A nanobody against a Bacillales cytotoxin, mutant by mutant

The surface that this nanobody covered on its target, a cytotoxin from Bacillales, was made of beta strands and neighbouring loops, with aromatic and aliphatic side chains lying among charged and polar ones. All structures and mutation effects described here came from computation, and none was measured in an experiment.

Target sequence: MVILRRTSRFDKSFTELDPQSQKAIKKALRFMINNLSHPSLRAKKMEGWDNIFEASANMDIRITFHFEKPDTIVLRNCGHHDKTLKKP

Starting nanobody: EVQLLESGGGEVQPGGSLRLSCAASGFTFSDAFLSWYRQAPGKQREWVSVIPLANFKLYAESVKGRFTISRDNAKNTLYLQMSSLRAEDTAVYYCAKEGSTPRSKDDYWGQGTLVTVKP

Folding the sequences together gives this model.
Amino acid sequence: MVILRRTSRFDKSFTELDPQSQKAIKKALRFMINNLSHPSLRAKKMEGWDNIFEASANMDIRITFHFEKPDTIVLRNCGHHDKTLKKP
Amino acid sequence: EVQLLESGGGEVQPGGSLRLSCAASGFTFSDAFLSWYRQAPGKQREWVSVIPLANFKLYAESVKGRFTISRDNAKNTLYLQMSSLRAEDTAVYYCAKEGSTPRSKDDYWGQGTLVTVKP
Repeated sequence: MVILRRTSRFDKSFTELDPQSQKAIKKALRFMINNLSHPSLRAKKMEGWDNIFEASANMDIRITFHFEKPDTIVLRNCGHHDKTLKKP
Repeated sequence: EVQLLESGGGEVQPGGSLRLSCAASGFTFSDAFLSWYRQAPGKQREWVSVIPLANFKLYAESVKGRFTISRDNAKNTLYLQMSSLRAEDTAVYYCAKEGSTPRSKDDYWGQGTLVTVKP
């Protein structure tokens, strides 16, 4: 019942990443659909932003998202930690 | 106008439990993204938990497994059940109504309720 909706910014960022990073993100997205609280995601609210959250695909790769009713996670951006968290 | 009133704070021994409540009015409660924050003396306010939907609950790492967020839409009330309390949990706790669209630092929150965990 969780819906993942991608933005054009997320898609552009995704296509610019190397294949290993893309695979890590795809695995993380499967966890987000099934269990957003999965420990590997380390999902948390981003400080200083209203309704923006981050999840980890691995040690370096982050996914940013926000919630929309009903039951939708909107994927905003993804990529290497510092670049992604500056433009979430 | 949005109003959020926290209650249930107090003094507790380490390992103890408290249940915080947040009575809300001035908006459609069932549509709101609701959060708890806390601020320890001399520290910046930090996010504790969010419940955008009844089945979606996220927690700060420091409270996972010890705190439970919930909401009762019939009573327009947000709850935070706290257990296994530690000295580091001492803070003023705030409930917050998050904006429905992403933007920087535009929250509504109450005046807070003090939780003191005695050493």

Residues are numbered sequentially along each chain, not by an antibody scheme. At the start, the nanobody's CDR2 lay against target residues including Leu36, Phe53 and Phe67, while CDR3 ran along the target loop around Asp50 and Asn51. Framework residues Tyr37 and Trp47 met target Lys45. Each mutant was made from, and compared with, the best design so far, called the parent sequence.

The first mutant was P52H/R103M. Pro52 in CDR2 rested against target Phe67, and Arg103 in CDR3 shared a backbone-to-backbone hydrogen bond with target Asp50. The mutant was a poorer predicted binder and could not be placed on the target with confidence. A larger, polar histidine may have fitted badly where proline met an aromatic ring, although the effects of the two mutations could not be separated.

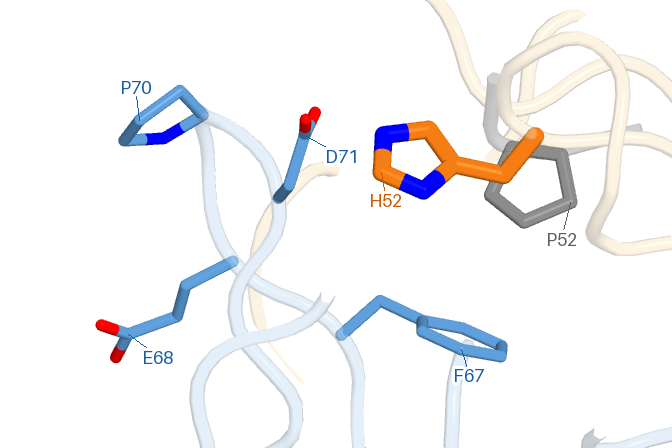
P52H is shown near target Phe67, Glu68, Pro70 and Asp71, with the old side chain gray, the new one orange and the target's residues blue. Each close-up shows one of several predicted models, with close polar atoms joined by dashes; the text goes by what most predictions agree on, which may be fewer bonds.

V50Y changed a CDR2 valine that touched target Phe53. This mutation was predicted to diminish binding, and no reliable complex emerged. Tyrosine is much larger than valine, so the likely explanation was a lack of room beside the target's ring.

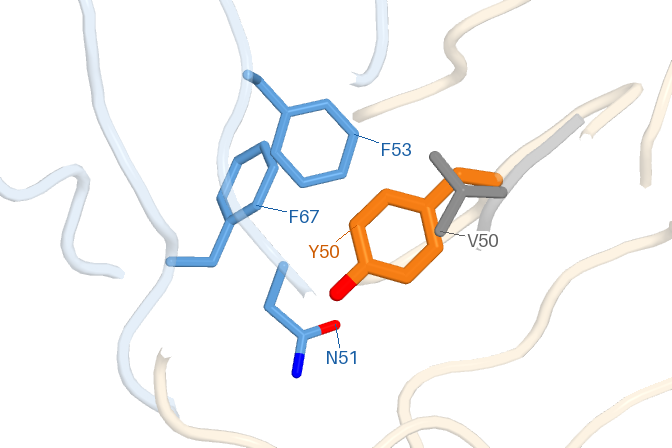
V50Y is shown with target Asn51, Phe53 and Phe67.

In L53I/F56L/R103M, the Arg103 substitution was joined by changes in CDR2, where Leu53 lay against target Asp71 and Phe56 against target Val2 and Phe67. The result was a poorer predicted binder with an uncertain position on the target. Both CDR2 side chains stayed hydrophobic, so altered shape may have mattered, but the methionine could also have been responsible.

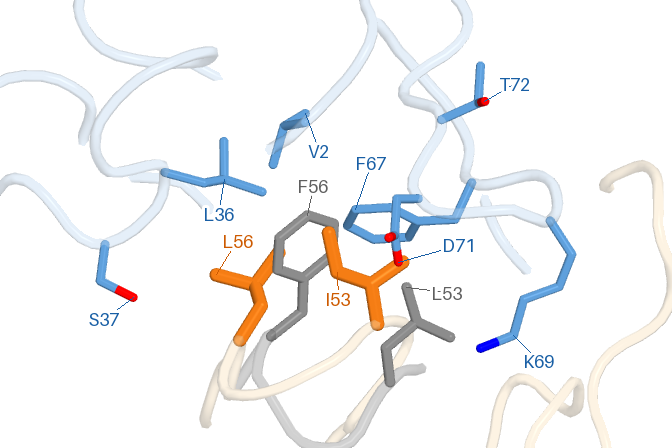
F56L and L53I are shown with target Val2, Leu36, Ser37, Phe67, Lys69, Asp71 and Thr72.

S100G/R103S altered CDR3 residues that made backbone hydrogen bonds, Ser100 with target Asn51 and Arg103 with target Asp50. The pair was predicted to diminish binding. Glycine might have made the loop too flexible, but there was no dependable structure to support that idea.

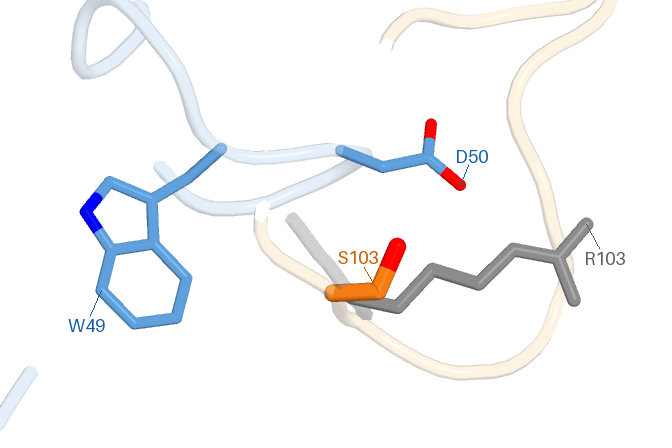
R103S is shown with target Trp49 and Asp50.

K105W replaced a CDR3 lysine whose main chain was hydrogen bonded to that of target Gly48. This mutant was a poorer predicted binder, and its binding mode was unresolved. Tryptophan can make the same backbone bond, which suggested that its bulk, or the loss of positive charge near target Asp50, was the difficulty.

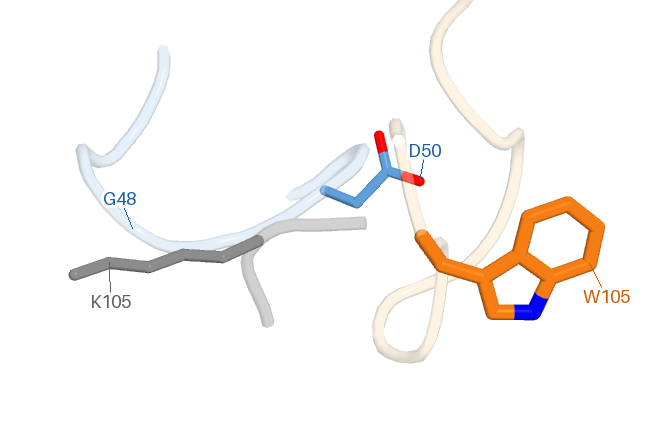
K105W, laid onto the parent sequence's pose, is shown with target Gly48 and Asp50.

P102S/R103G/K105L changed Pro102, which sat against target Ile52 and His66, along with the CDR3 residues bonded to the backbone of target Asp50 and Gly48. Predicted binding was about unchanged, and the starting nanobody remained the parent sequence. The binder shifted on the target. Ser102 had no lasting contact, Gly103 made a backbone hydrogen bond to target Asn51, and Leu105 lay against target Asp50, Asn51 and Phe53. Binder Glu98 traded its closeness to target Asp50 for a salt bridge with target Lys69. On the other hand, binder Asp106 approached the like-charged Asp50, and binder Phe33 and Ser100 lost their contacts with Asn51. The gains and losses apparently cancelled.

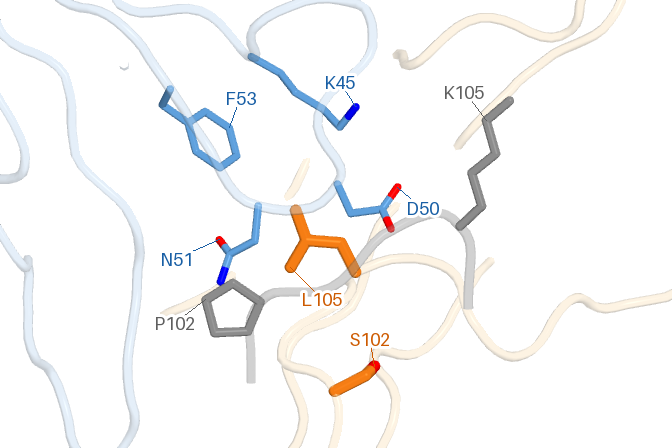
K105L and P102S are shown with target Lys45, Asp50, Asn51 and Phe53, with the old binder laid onto the new pose.

F56Y/L58A/P102S involved Phe56, Pro102 and the CDR2 residue Leu58, which nestled among target Leu36, Ala43 and Phe53. The combination was predicted to diminish binding and gave no trustworthy complex. Alanine would leave much of that hydrophobic patch uncovered, a plausible cause that this mutant did not isolate.

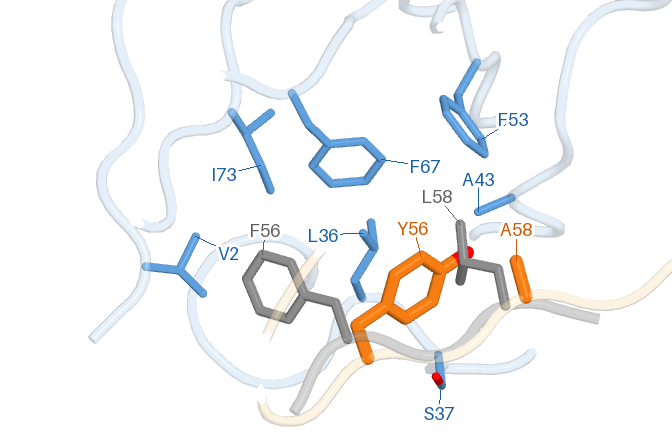
F56Y and L58A are shown with target Val2, Leu36, Ser37, Ala43, Phe53, Phe67 and Ile73.

L58G/P102S took the leucine side chain off the same patch and replaced the proline beside target Ile52 and His66. A poorer predicted binder resulted, with no well-defined placement. Giving up nonpolar contact in both CDR2 and CDR3 may have left too little to hold the nanobody in position.

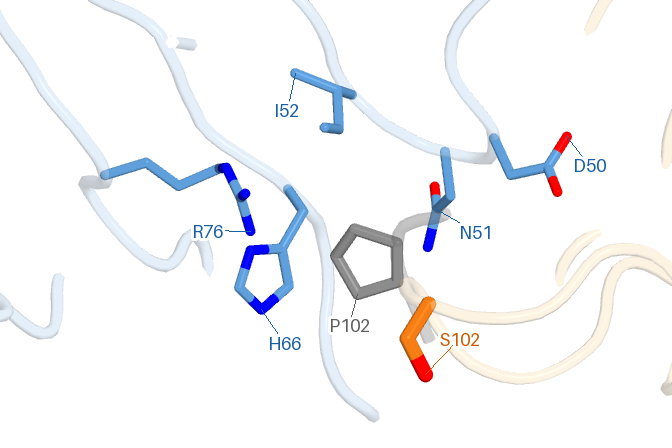
P102S is shown with target Asp50, Asn51, Ile52, His66 and Arg76.

T101S/S104V changed CDR3 residues that only grazed the target, Thr101 at Asp50 and Ser104 along Gly48, Trp49 and Asp50. The pair was predicted to boost binding, and this mutant became the parent sequence. The new residues still made only light contact, with Ser101 also brushing target Asn51. The clearer differences lay nearby: binder Lys105 formed a salt bridge with target Asp50, and binder Asp107 was no longer close to that negative charge. One or both mutations probably adjusted the loop so that it offered the acidic target residue a more suitable partner.

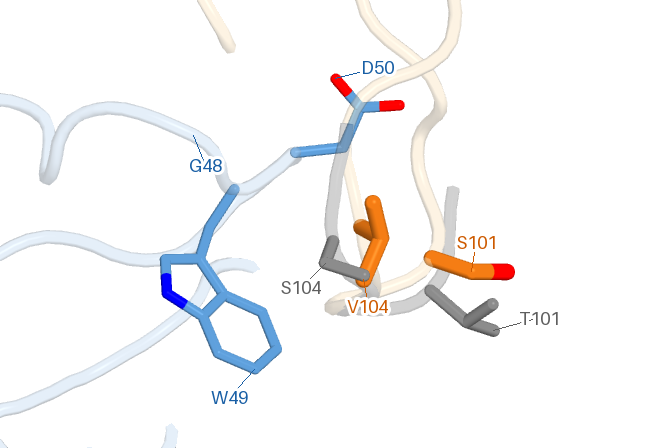
S104V and T101S are shown with target Gly48, Trp49 and Asp50.

L58G/S100T/V104D altered Leu58 on its hydrophobic patch, Ser100 at target Asn51, and the newly acquired Val104 at the edge of the same target loop. It was a far poorer predicted binder, for which no convincing complex was found. Losing the leucine and placing an aspartate near target Asp50 could each have contributed.

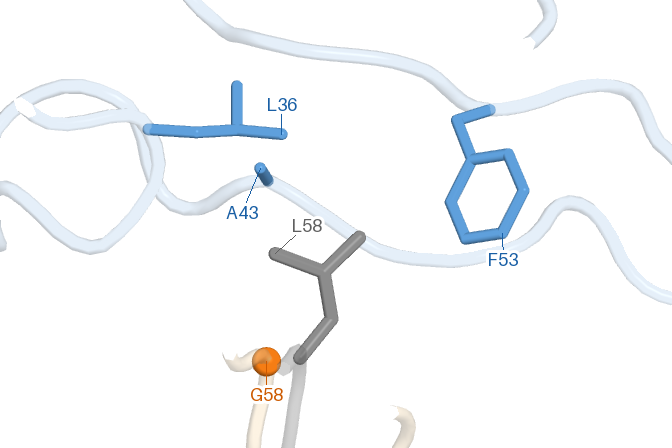
L58G is shown with target Leu36, Ala43 and Phe53.

F33N/L53N/F56T exchanged hydrophobic side chains for polar ones. In the parent sequence, Phe33 of CDR1 touched target Asn51 and Phe67, Leu53 touched target Lys69 and Asp71, and Phe56 spread across target Val2, Leu36, Phe67, Asp71 and Ile73. The mutant was a better predicted binder, and all three mutations were carried forward. The nanobody shifted, with Asn33 against target Phe67, Thr56 against target Leu36, and Asn53 hydrogen bonded to target Asp71. Framework Trp47 also gained contact with target Phe53. An amide suits a carboxylate better than leucine does, and the smaller side chains may have let the binder settle differently, but no single mutation could be credited.

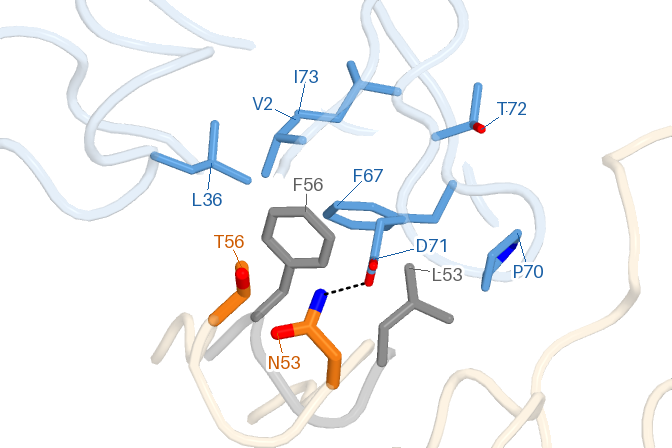
F56T and L53N are shown with target Val2, Leu36, Phe67, Pro70, Asp71, Thr72 and Ile73.

L58N/G99L/P102H replaced Leu58 and Pro102, still at their original target sites, and Gly99 of CDR3, which made a backbone hydrogen bond to target Asn51. These mutations were predicted to diminish binding greatly, and the interface could not be modelled reliably. Asparagine is a poor match for a nonpolar patch, and the larger CDR3 residues may also have crowded the loop.

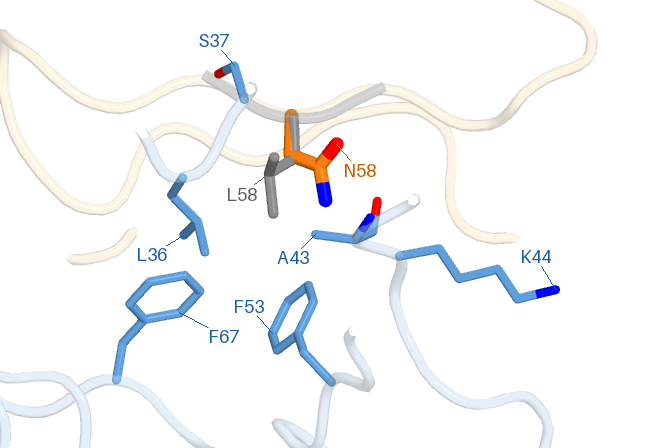
L58N, laid onto the parent sequence's pose, is shown with target Leu36, Ser37, Ala43, Lys44, Phe53 and Phe67.

R103S was then made alone, in a background where Arg103 no longer had a persistent target contact. It was predicted to boost binding and joined the parent sequence. Ser103 had no persistent contact either, so the contacts did not explain the gain. The same mutation had been part of the poorer S100G/R103S mutant, suggesting that either its partner or the earlier background had made the difference.

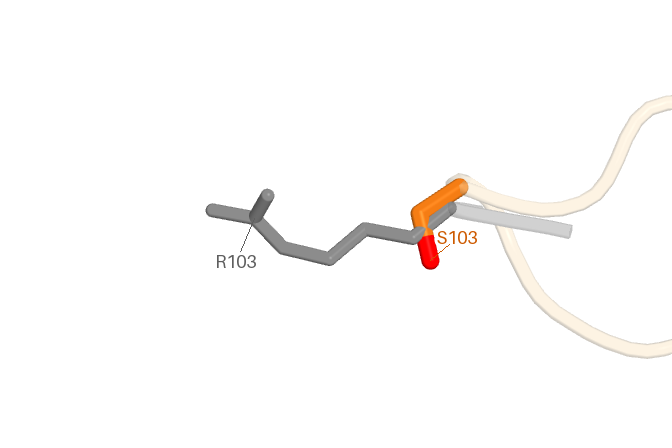
R103S is shown with no target residue close enough to be drawn.

N33S/P52F/T56F changed Asn33, now only skimming target Asn51, Phe67 and Lys69, and Thr56, which touched target Leu36. It also replaced Pro52, which lay against target Phe67 and made a backbone hydrogen bond to target Lys69. This was a much poorer predicted binder, with no credible docked arrangement. The added rings may have overfilled the space around Phe67, even though position 56 had originally held phenylalanine.

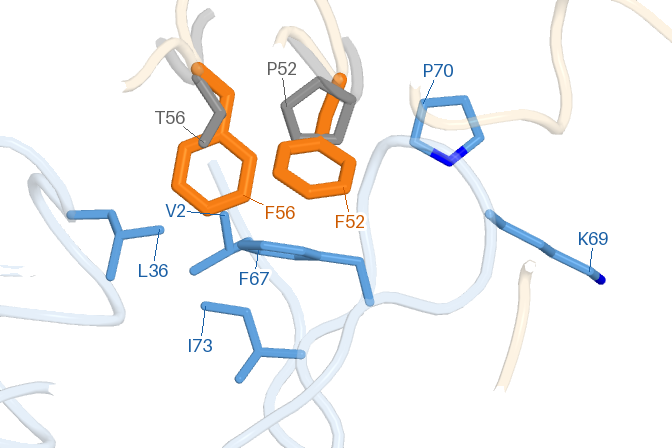
T56F and P52F are shown with target Val2, Leu36, Phe67, Lys69, Pro70 and Ile73.

A32Y/S100I/S101D concerned residues with only glancing contacts: Ala32 of CDR1 with target Lys69, Ser100 with target Asn51, Phe67 and Glu68, and Ser101 with target Asn51, His66 and Glu68. The set was predicted to diminish binding sharply, and the nanobody's position became uncertain. Added bulk, or repulsion between Asp101 and target Glu68, could have been the cause. Light contact evidently did not mean that any side chain would do.

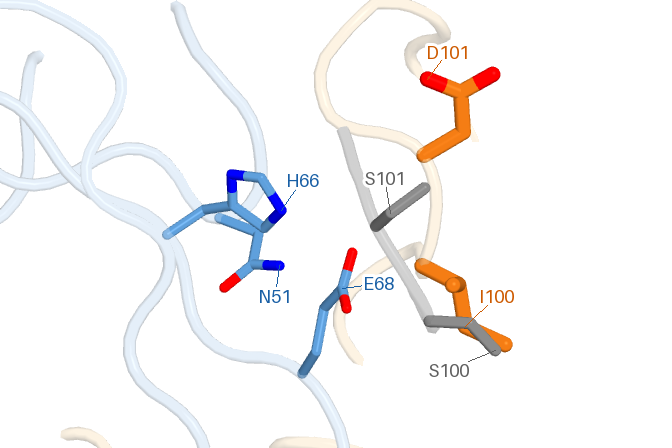
S100I and S101D are shown with target Asn51, His66 and Glu68.

P52W/K57S/L58T fell entirely within CDR2. Pro52 met target Phe67 and Lys69, Lys57 made a backbone hydrogen bond to target Ser37, and Leu58 covered target Leu36 and Ala43. The mutant was a far poorer predicted binder and lacked a reliable binding mode. Serine could in principle keep a backbone bond, so the bulky tryptophan and the shorter, more polar threonine were the likelier causes.

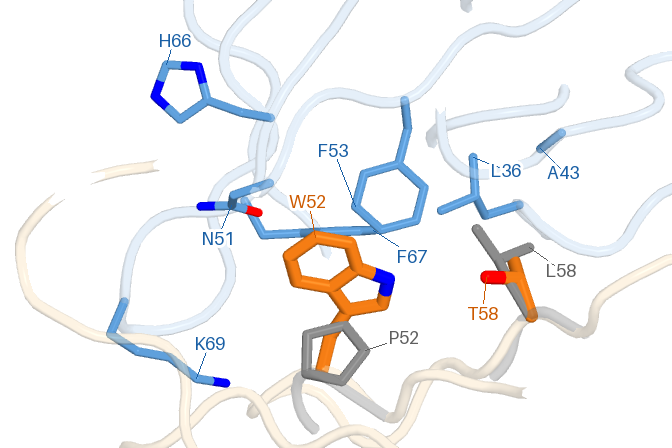
L58T and P52W, laid onto the parent sequence's pose, are shown with target Leu36, Ala43, Asn51, Phe53, His66, Phe67 and Lys69.

V50A/G99S changed the valine beside target Phe53 and the glycine bonded to target Asn51. It was a comparable predicted binder, and the parent sequence was retained. Ala50 still touched Phe53, Ser99 kept the backbone hydrogen bond, and binder Asp31 gained a salt bridge with target Lys69. Taken with V50Y, this suggested that position 50 accepted shrinking more readily than growth.

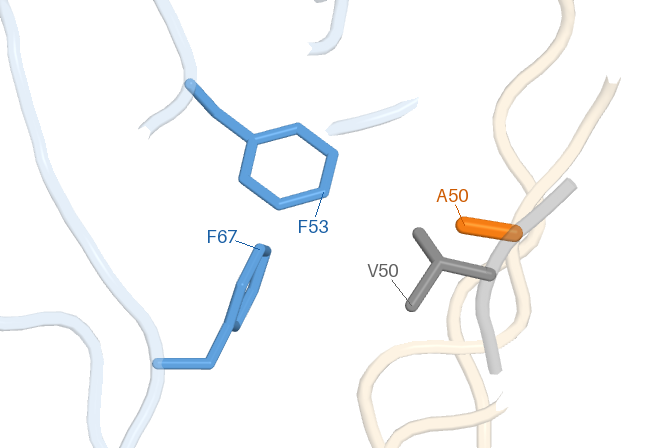
V50A is shown with target Phe53 and Phe67.

N53S/P102S replaced the asparagine bonded to target Asp71 and the proline resting against target Asn51, Ile52 and His66. The pair was predicted to diminish binding greatly. Ser53 kept a hydrogen bond to Asp71, and framework Tyr37 gained one to target Lys45, but Ser102 made no stable contact. That pointed toward the lost proline, although the mutation was not isolated. P102S had been tolerated in P102S/R103G/K105L, where a shifted binder and new contacts may have compensated.

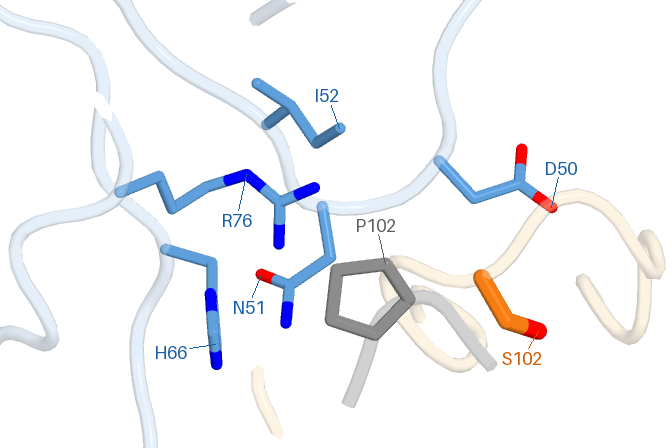
P102S is shown with target Asp50, Asn51, Ile52, His66 and Arg76.

L58S changed only the leucine lying on target Leu36 and Ala43. It gave a far poorer predicted binder that could not be positioned confidently. Here the effect belonged to position 58 alone, and it agreed with every earlier mutant carrying alanine, glycine, asparagine or threonine there. The patch appeared to need a substantial hydrophobic side chain.

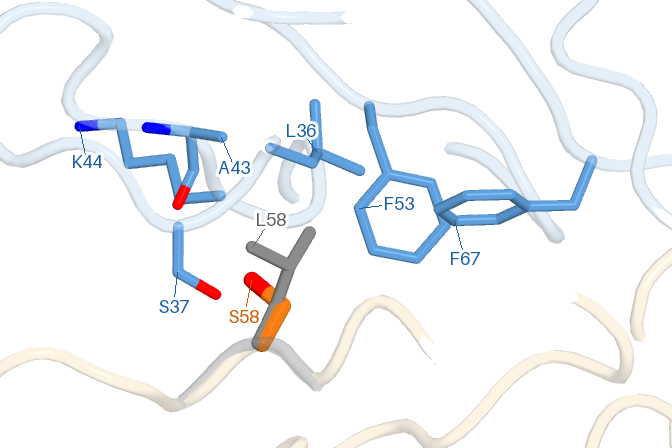
L58S, laid onto the parent sequence's pose, is shown with target Leu36, Ser37, Ala43, Lys44, Phe53 and Phe67.

The best design overall was F33N/L53N/F56T/T101S/R103S/S104V. It was a far better predicted binder than the starting nanobody, and its interface was modelled with moderate confidence.

Final sequence: EVQLLESGGGEVQPGGSLRLSCAASGFTFSDANLSWYRQAPGKQREWVSVIPNANTKLYAESVKGRFTISRDNAKNTLYLQMSSLRAEDTAVYYCAKEGSSPSVKDDYWGQGTLVTVKP

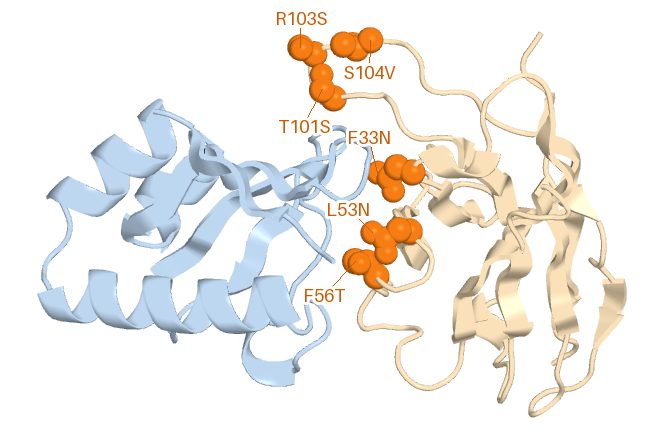
The whole final complex is shown with the target pale blue, the binder pale orange and the side chains that differ from the start as orange spheres.

Against this target, the predictions favored a binder with well-fitted nonpolar contacts. The clearest was Leu58 on target Leu36 and Ala43. It was accompanied by a small residue at position 50 on target Phe53, Pro52 on target Phe67, and Pro102 against target Asn51, Ile52 and His66. Framework Tyr37 and Trp47 covered target Lys45, with Trp47 also reaching target Lys44 and Phe53. Backbone hydrogen bonds tied binder positions 52, 57 and 99 to target Lys69, Ser37 and Asn51, respectively.

Around that core, the predictions favored a hydrogen-bonding asparagine at position 53 facing target Asp71, in combination with smaller polar residues at 33 and 56. In CDR3 they favored Ser101 together with Val104, and serine at 103. They disfavored shortening Leu58 or making it polar, and placing large aromatic residues at 50 or 105. On the weaker evidence of combined mutations, they also argued against aromatic rings at 52, replacing Ser100, losing Pro102 without compensating contacts, and adding acidic side chains near target Asp50 or Glu68.